# Replacements at the interface between a nanobody and a PRC-barrel protein

The starting design is a 122-residue nanobody (VHH) with no reliably predicted position on its target, a PRC-barrel domain-containing protein from Bacillaceae. All structures here are computed, and each effect comes from comparing predicted interfaces rather than from measurement.

Target sequence: MKFSDAQQKEVIEATSGQLLGYIVDAEIDKDTGFITSFIVEAQGSYPAFFNKKSETKKIAVQNIAIIGKDVIIVSKNTL

Starting nanobody: QVQLVESGGALVQPGGSLRLSCAASGFTSGDSNMRWYRQAPGKEREWVATIFVRDGMLAYEDSVKGRFTISRDDARNTVYLQMNSLKPEDTAVYYCAKVLYDRGSGRWRTSWGQGTQVTVSS

Modelled complex:
């Protein structure tokens, strides 16, 4: 799977069904070259936050439960 | 450009049922995920249900699980929300929504329909 393919998928929290957003960046372990985390940006669907910078979340690759055609489902992480 | 038109909202008694429709037009690749939201008076818009068409998956907000069912008619590019066992707390304007890439801003943005009013009162 290309990184650009992953960026086209909705990132969903598994238990709530909440849309977390879309992948905008990745963290790579420079020693191994593996992606360790995705940086997910929430889309601006909330009017009260229209004039603010988009929020981002870091999702560890180990927390990805399912990679579908249009969706990436991540398990709940309380860290 | 994508246009979304909701219909089917009505006044119903508690325990009643309604089926909402969301007709989508405008062409986006993937025939992708569609969502229902609702907004009660004086409250923020809240997520209700999502259908992941190509993944064959459905997701629901906890308070509607077992009562609401999201579905899609592939031939008509129409998404439905079957609402059973309706309660007064389900009273809201219901919106369908689709997340689209906005070339002007370079960001993903939600496209909303106009909404359809559902009122549940005794």

Residues are numbered sequentially along each chain, not by an antibody scheme. Each mutant is made from and compared with the baseline, the best design so far.

## Mutant 1: R54S

Replacing the binder's R54 with serine is predicted to destabilize the complex. CDR2 gives up a long, positive side chain for a short, polar one, but neither version docks convincingly, so no contact can be blamed.

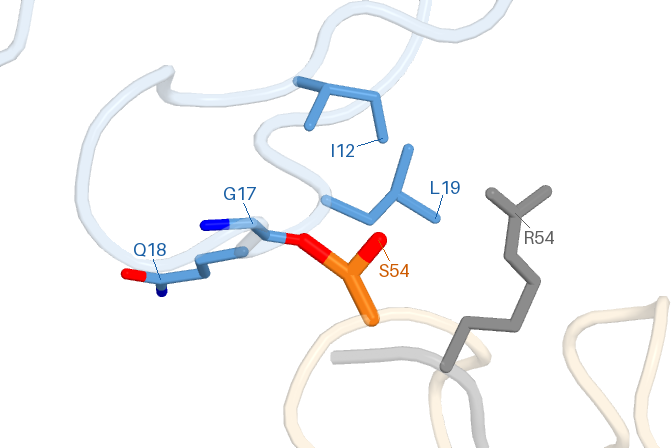
R54S near target I12, G17, Q18 and L19, with the old binder laid onto the new pose, the old side chain gray, the new one orange and target residues blue. Only one of the repeated predictions is pictured each time, with dashes for its possible hydrogen bonds; a bond that most other predictions lack is treated as absent in the text.

## Mutant 2: N33Y

N33Y, in CDR1, underperforms in silico. A bulky aromatic ring replaces a small amide, but with both poses uncertain, the structural cause is unknown.

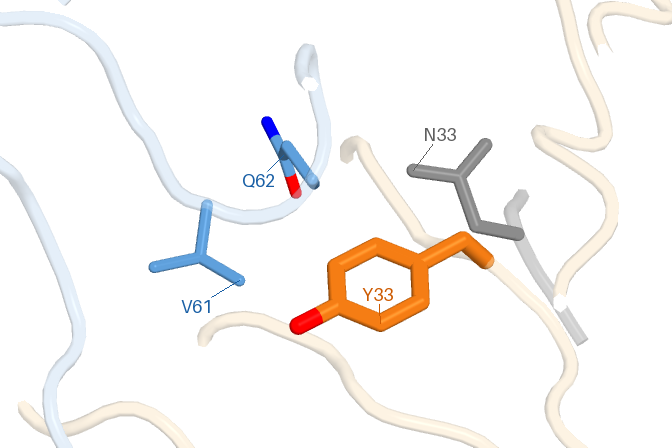
N33Y near target V61 and Q62, with the old binder laid onto the new pose.

## Mutant 3: R54K

Lysine at binder position 54 is expected to reduce affinity. It keeps the positive charge but lacks arginine's flat guanidinium group. Again, there is no dependable pose to interpret.

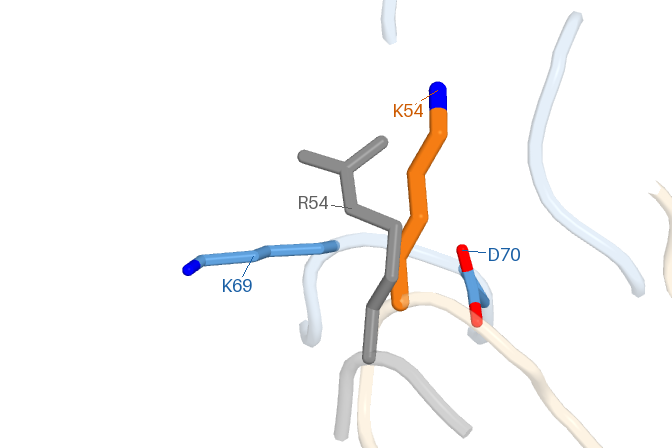
R54K beside target K69 and D70.

## Mutant 4: R35H

The CDR1 replacement R35H underperforms in silico. Histidine is shorter than arginine and mostly uncharged, though the unsettled docking leaves open whether either difference matters.

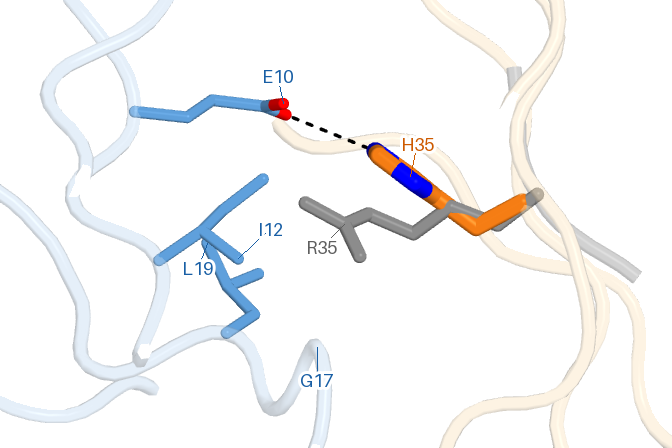
R35H with target E10, I12, G17 and L19.

## Mutant 5: D55Y

D55Y is predicted to destabilize the complex. A small acid in CDR2 becomes a large aromatic residue, and the binder's placement stays too doubtful to explain the result. The starting design remains the baseline.

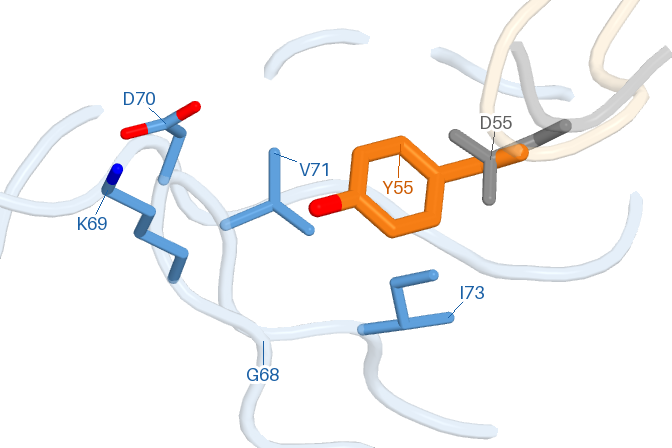
D55Y near target G68 to V71 and I73, with the old binder laid onto the new pose.

## Mutant 6: D31N

D31N, in CDR1, is expected to enhance affinity. The binder now takes a well-defined pose, with its N31 resting against target D70. Asparagine is nearly the same shape as aspartate but uncharged, so it plausibly removes a repulsion from this acidic part of the target. D31N is carried forward.

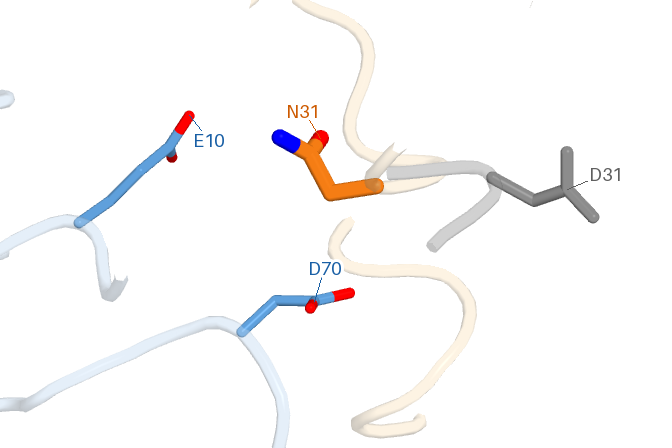
D31N with target E10 and D70.

## Mutant 7: D55S

Serine at binder position 55 is predicted to destabilize the complex severely. In the baseline, D55 lies against target G68, K69 and V71 and hydrogen-bonds to the backbone of K69 and D70. With serine, the pose becomes uncertain again. Aspartate's fit to this loop apparently outweighs the cost of sitting near the negative charge of target D70.

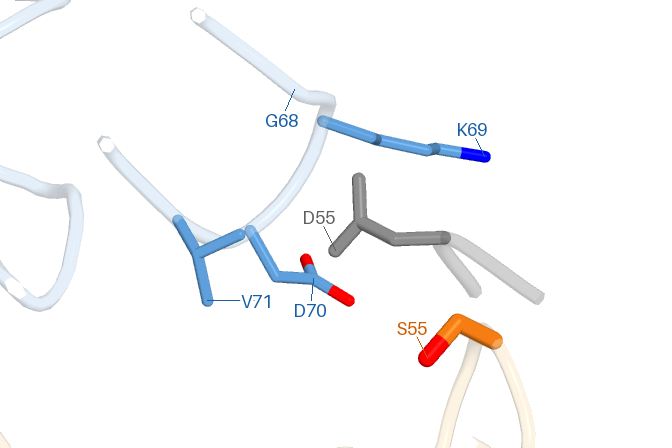
D55S with target G68, K69, D70 and V71.

## Mutant 8: T110F

T110F, in CDR3, outperforms the baseline by a wide margin in silico. Threonine makes no consistent contact with the target, and phenylalanine only grazes target L19. Elsewhere, binder W108 gains contact with target Q43, while binder R35 parts from target L19. The large ring may help position CDR3, but these modest changes do not explain so large a gain. The baseline becomes D31N+T110F.

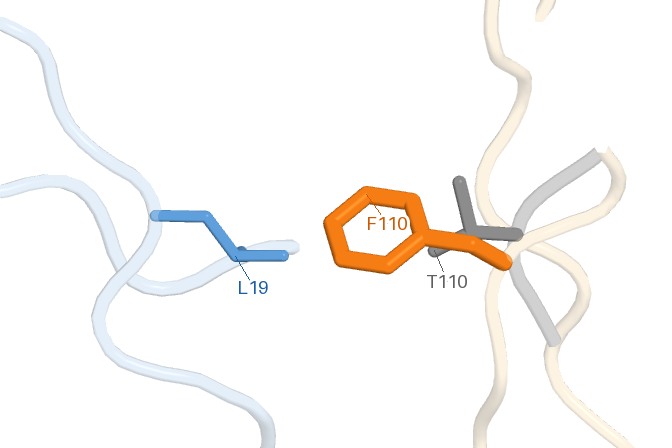
T110F beside target L19.

## Mutant 9: R54Q

R54Q leaves predicted affinity about the same. Binder R54 sits against target K69 and D70 and forms a salt bridge with D70. Glutamine keeps the packing without the bridge, which suggests that this charge pair adds little on balance here.

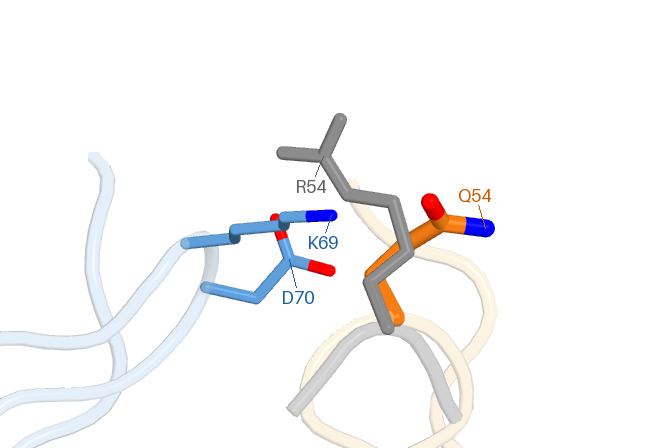
R54Q with target K69 and D70.

## Mutant 10: R54G

Glycine at the same position performs on a par with the baseline in silico. With no side chain, it loses the salt bridge and merely brushes target K69 and D70. Binder N33 gains contact with target E10, which may compensate. The baseline keeps R54.

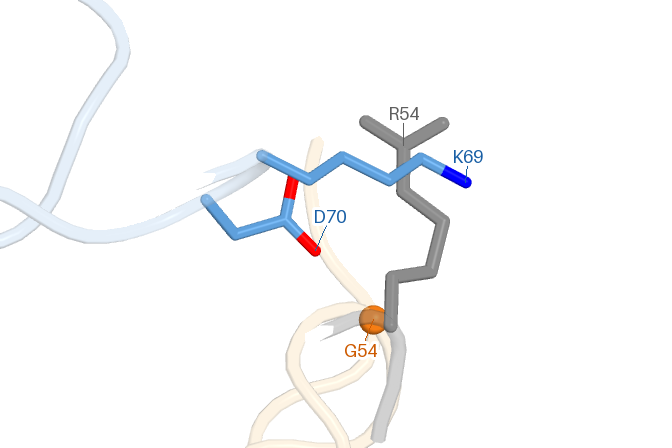
R54G with target K69 and D70.

## Mutant 11: V99I

V99I, in CDR3, is predicted to stabilize the complex. Valine touches target Y22, whereas isoleucine, one carbon longer, reaches both Y22 and L19. It probably fills this hydrophobic patch better while keeping valine's branched shape. Binder W108 also gains a hydrogen bond to the backbone of target Q7. The baseline becomes D31N+V99I+T110F.

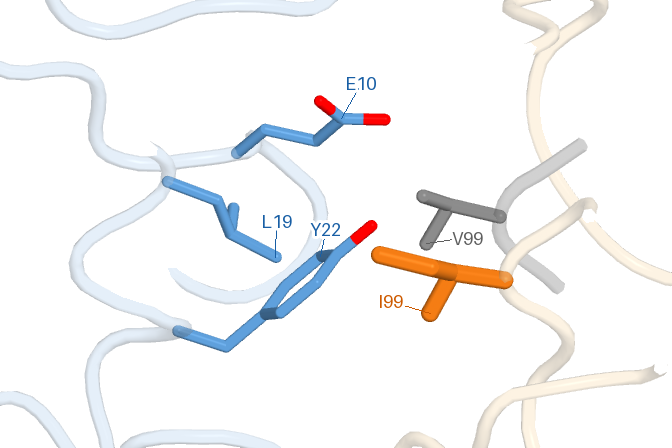
V99I with target E10, L19 and Y22.

## Mutant 12: F110S

F110S is expected to reduce affinity sharply. In the current baseline, binder F110 lies along target Q43, G44 and S45, whereas serine scarcely reaches Q43.

The pose shifts. Binder N31 loses its hydrogen bond to target E10, binder W47 leaves target G17, and binder I99 trades its packing on target Y22 for a backbone hydrogen bond. New contacts from binder S32 to target D70 and binder N33 to target E10 do not make up the difference. Since threonine and serine both fare far worse than phenylalanine, a large nonpolar surface seems valuable here.

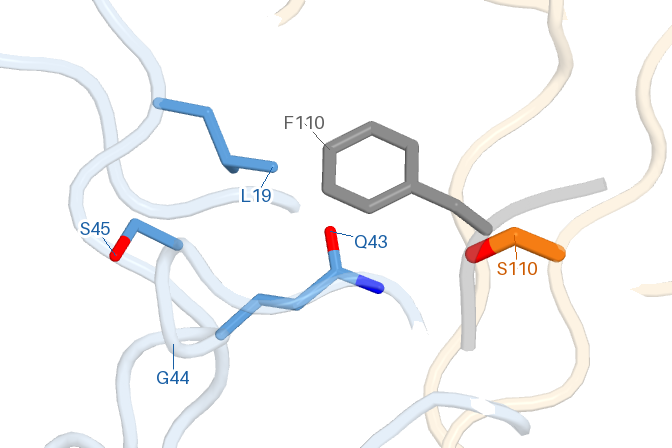
F110S with target L19, Q43, G44 and S45.

## Mutant 13: R107K

Predicted stability is essentially unchanged by R107K, in CDR3. Both side chains form a salt bridge with target E41, so either positive group appears to serve. The baseline retains arginine.

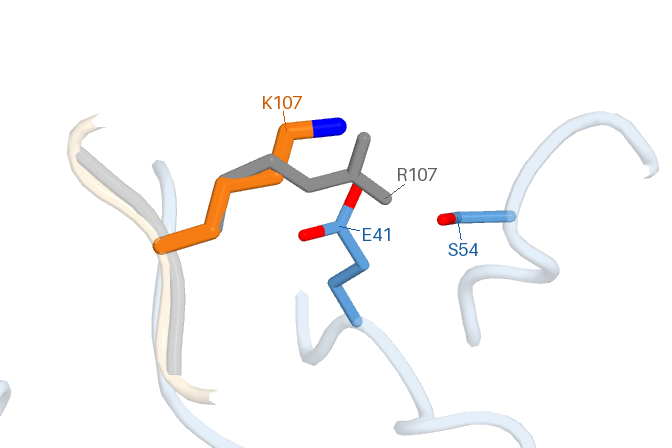
R107K with target E41 and S54.

## Mutant 14: A59Y

A59Y, in CDR2, underperforms in silico. Alanine sits against target G17, and tyrosine also reaches I12. Binder F52, F110 and W112 gain contacts with target E10, L19 and S45, respectively, but binder N31 and N33 both lose their hydrogen bonds to target E10. Making room for the ring may disturb polar contacts worth more than those added.

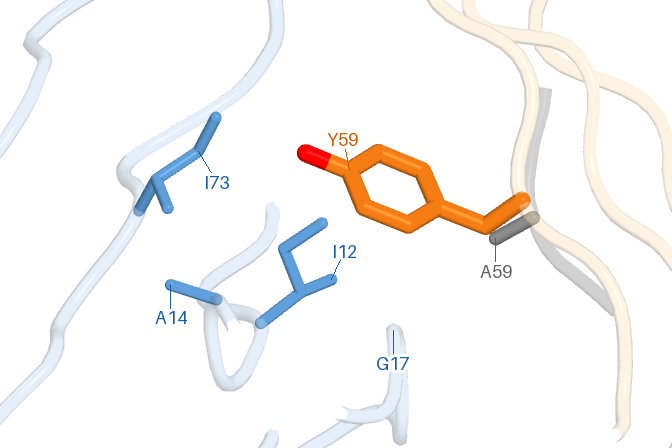
A59Y with target I12, A14, G17 and I73.

## Mutant 15: R54K

On the current baseline, R54K is predicted to destabilize the complex greatly. Lysine still lies against target K69 and D70 but forms no salt bridge. Binder N31 loses its hydrogen bond to target E10 and its contact with D70, and binder I99 parts from target L19, although binder N33 gains a hydrogen bond to target D70.

Glutamine and glycine give up the bridge harmlessly on an earlier baseline, so its loss alone is an unlikely explanation. The disturbance elsewhere may matter more.

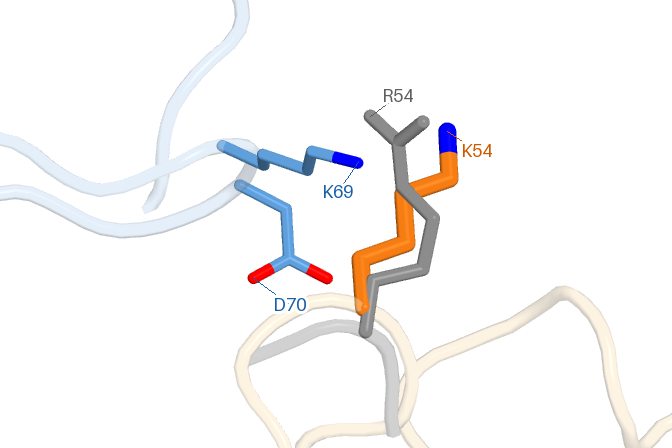
R54K with target K69 and D70.

## Mutant 16: R54D

R54D underperforms badly in silico. Arginine's packing and salt bridge give way to a complex with no trustworthy pose. A new negative charge beside binder D55 and target D70 plausibly causes a repulsion that neutral glutamine and glycine avoid.

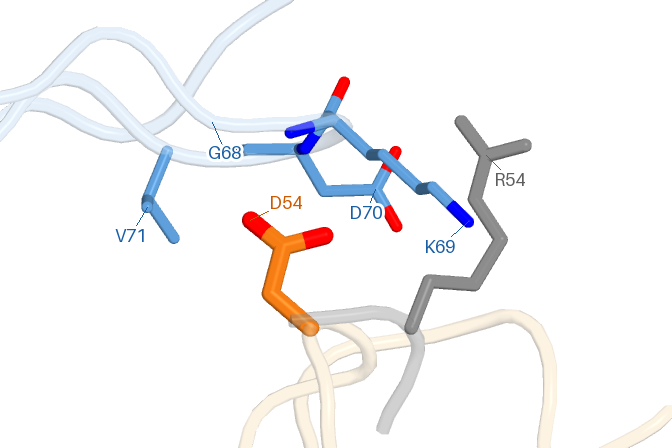
R54D near target G68 to V71, with the mutant laid onto the earlier design's pose.

## Mutant 17: R109P

Proline in place of R109, in CDR3, is expected to reduce affinity. Arginine only skims target Q43, while proline settles against target F49. However, the neighboring binder residue W108 loses both its hydrogen bond to the backbone of target Q7 and its contact with Q43. Proline restricts the backbone and may pull the tryptophan out of place.

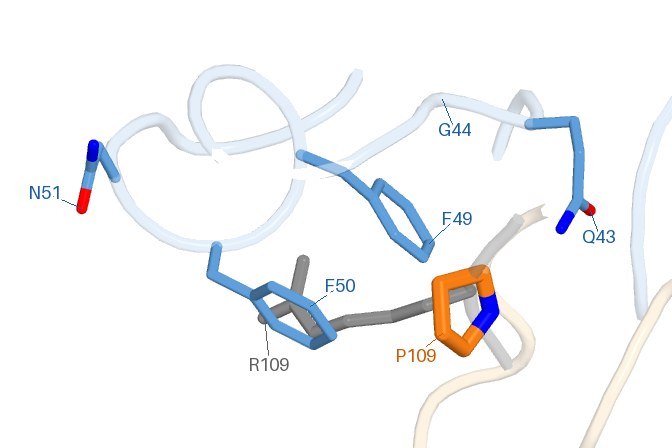
R109P with target Q43, G44, F49, F50 and N51.

## Mutant 18: A59D

A59D is predicted to destabilize the complex strongly. Aspartate hardly meets target G17, where alanine rests closely, and binder W47 loses contact with target Q18. A charge is probably costly in a close-fitting spot with no partner for it. Taken with A59Y, this suggests a preference for a small, uncharged side chain.

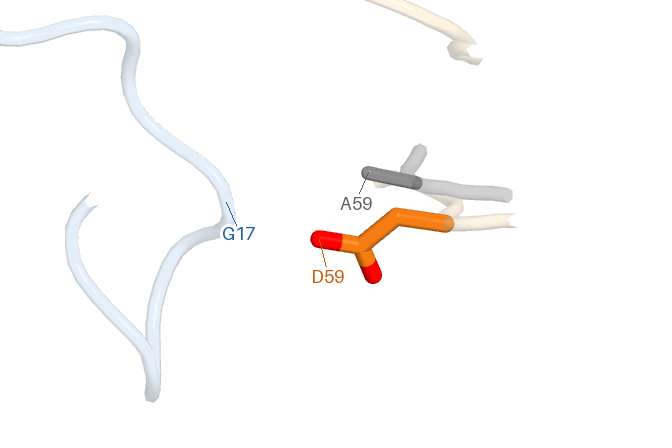
A59D beside target G17.

## The resulting design: D31N+V99I+T110F

The best design of the series is D31N+V99I+T110F. It far outperforms the start in silico and has a confidently predicted interface.

Final nanobody: QVQLVESGGALVQPGGSLRLSCAASGFTSGNSNMRWYRQAPGKEREWVATIFVRDGMLAYEDSVKGRFTISRDDARNTVYLQMNSLKPEDTAVYYCAKILYDRGSGRWRFSWGQGTQVTVSS

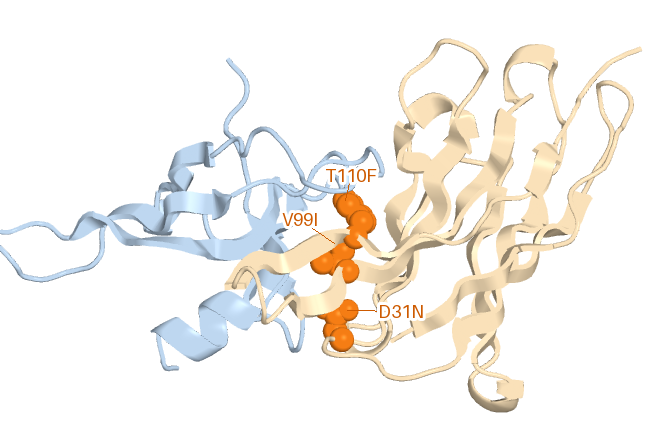
The whole final complex, with the target pale blue, the binder pale orange and the side chains of D31N+V99I+T110F as orange spheres.

## What this target wants from a binder

Around the target's acidic E10 and D70, the predictions favor neutral hydrogen-bonding or positive partners. Binder N31 and N33 hydrogen-bond to E10, and binder R35 forms a salt bridge with it. Binder D55 is the exception, an acid that holds the backbone of target K69 and D70. Target E41 accepts either arginine or lysine at binder position 107.

In CDR3, the predictions favor substantial hydrophobic side chains: I99 against target L19 and Y22, and F110 along target Q43 to S45, with binder W108 spanning target Q7, Q8, Y22 and Q43. Binder F52 and M57 together cover target I12, V71 and I73, and framework residues Y37, R45, W47 and W112 meet the target's loops, although none of these six is tested by replacement.

The predictions favor keeping binder position 59 small and uncharged. Position 54 suits arginine and, on the baseline tested, tolerates glutamine or glycine. The choices to avoid in the binder are aspartate at 31, 54 or 59, lysine at 54, serine or tyrosine at 55, tyrosine at 59, proline at 109 and a small polar residue at 110.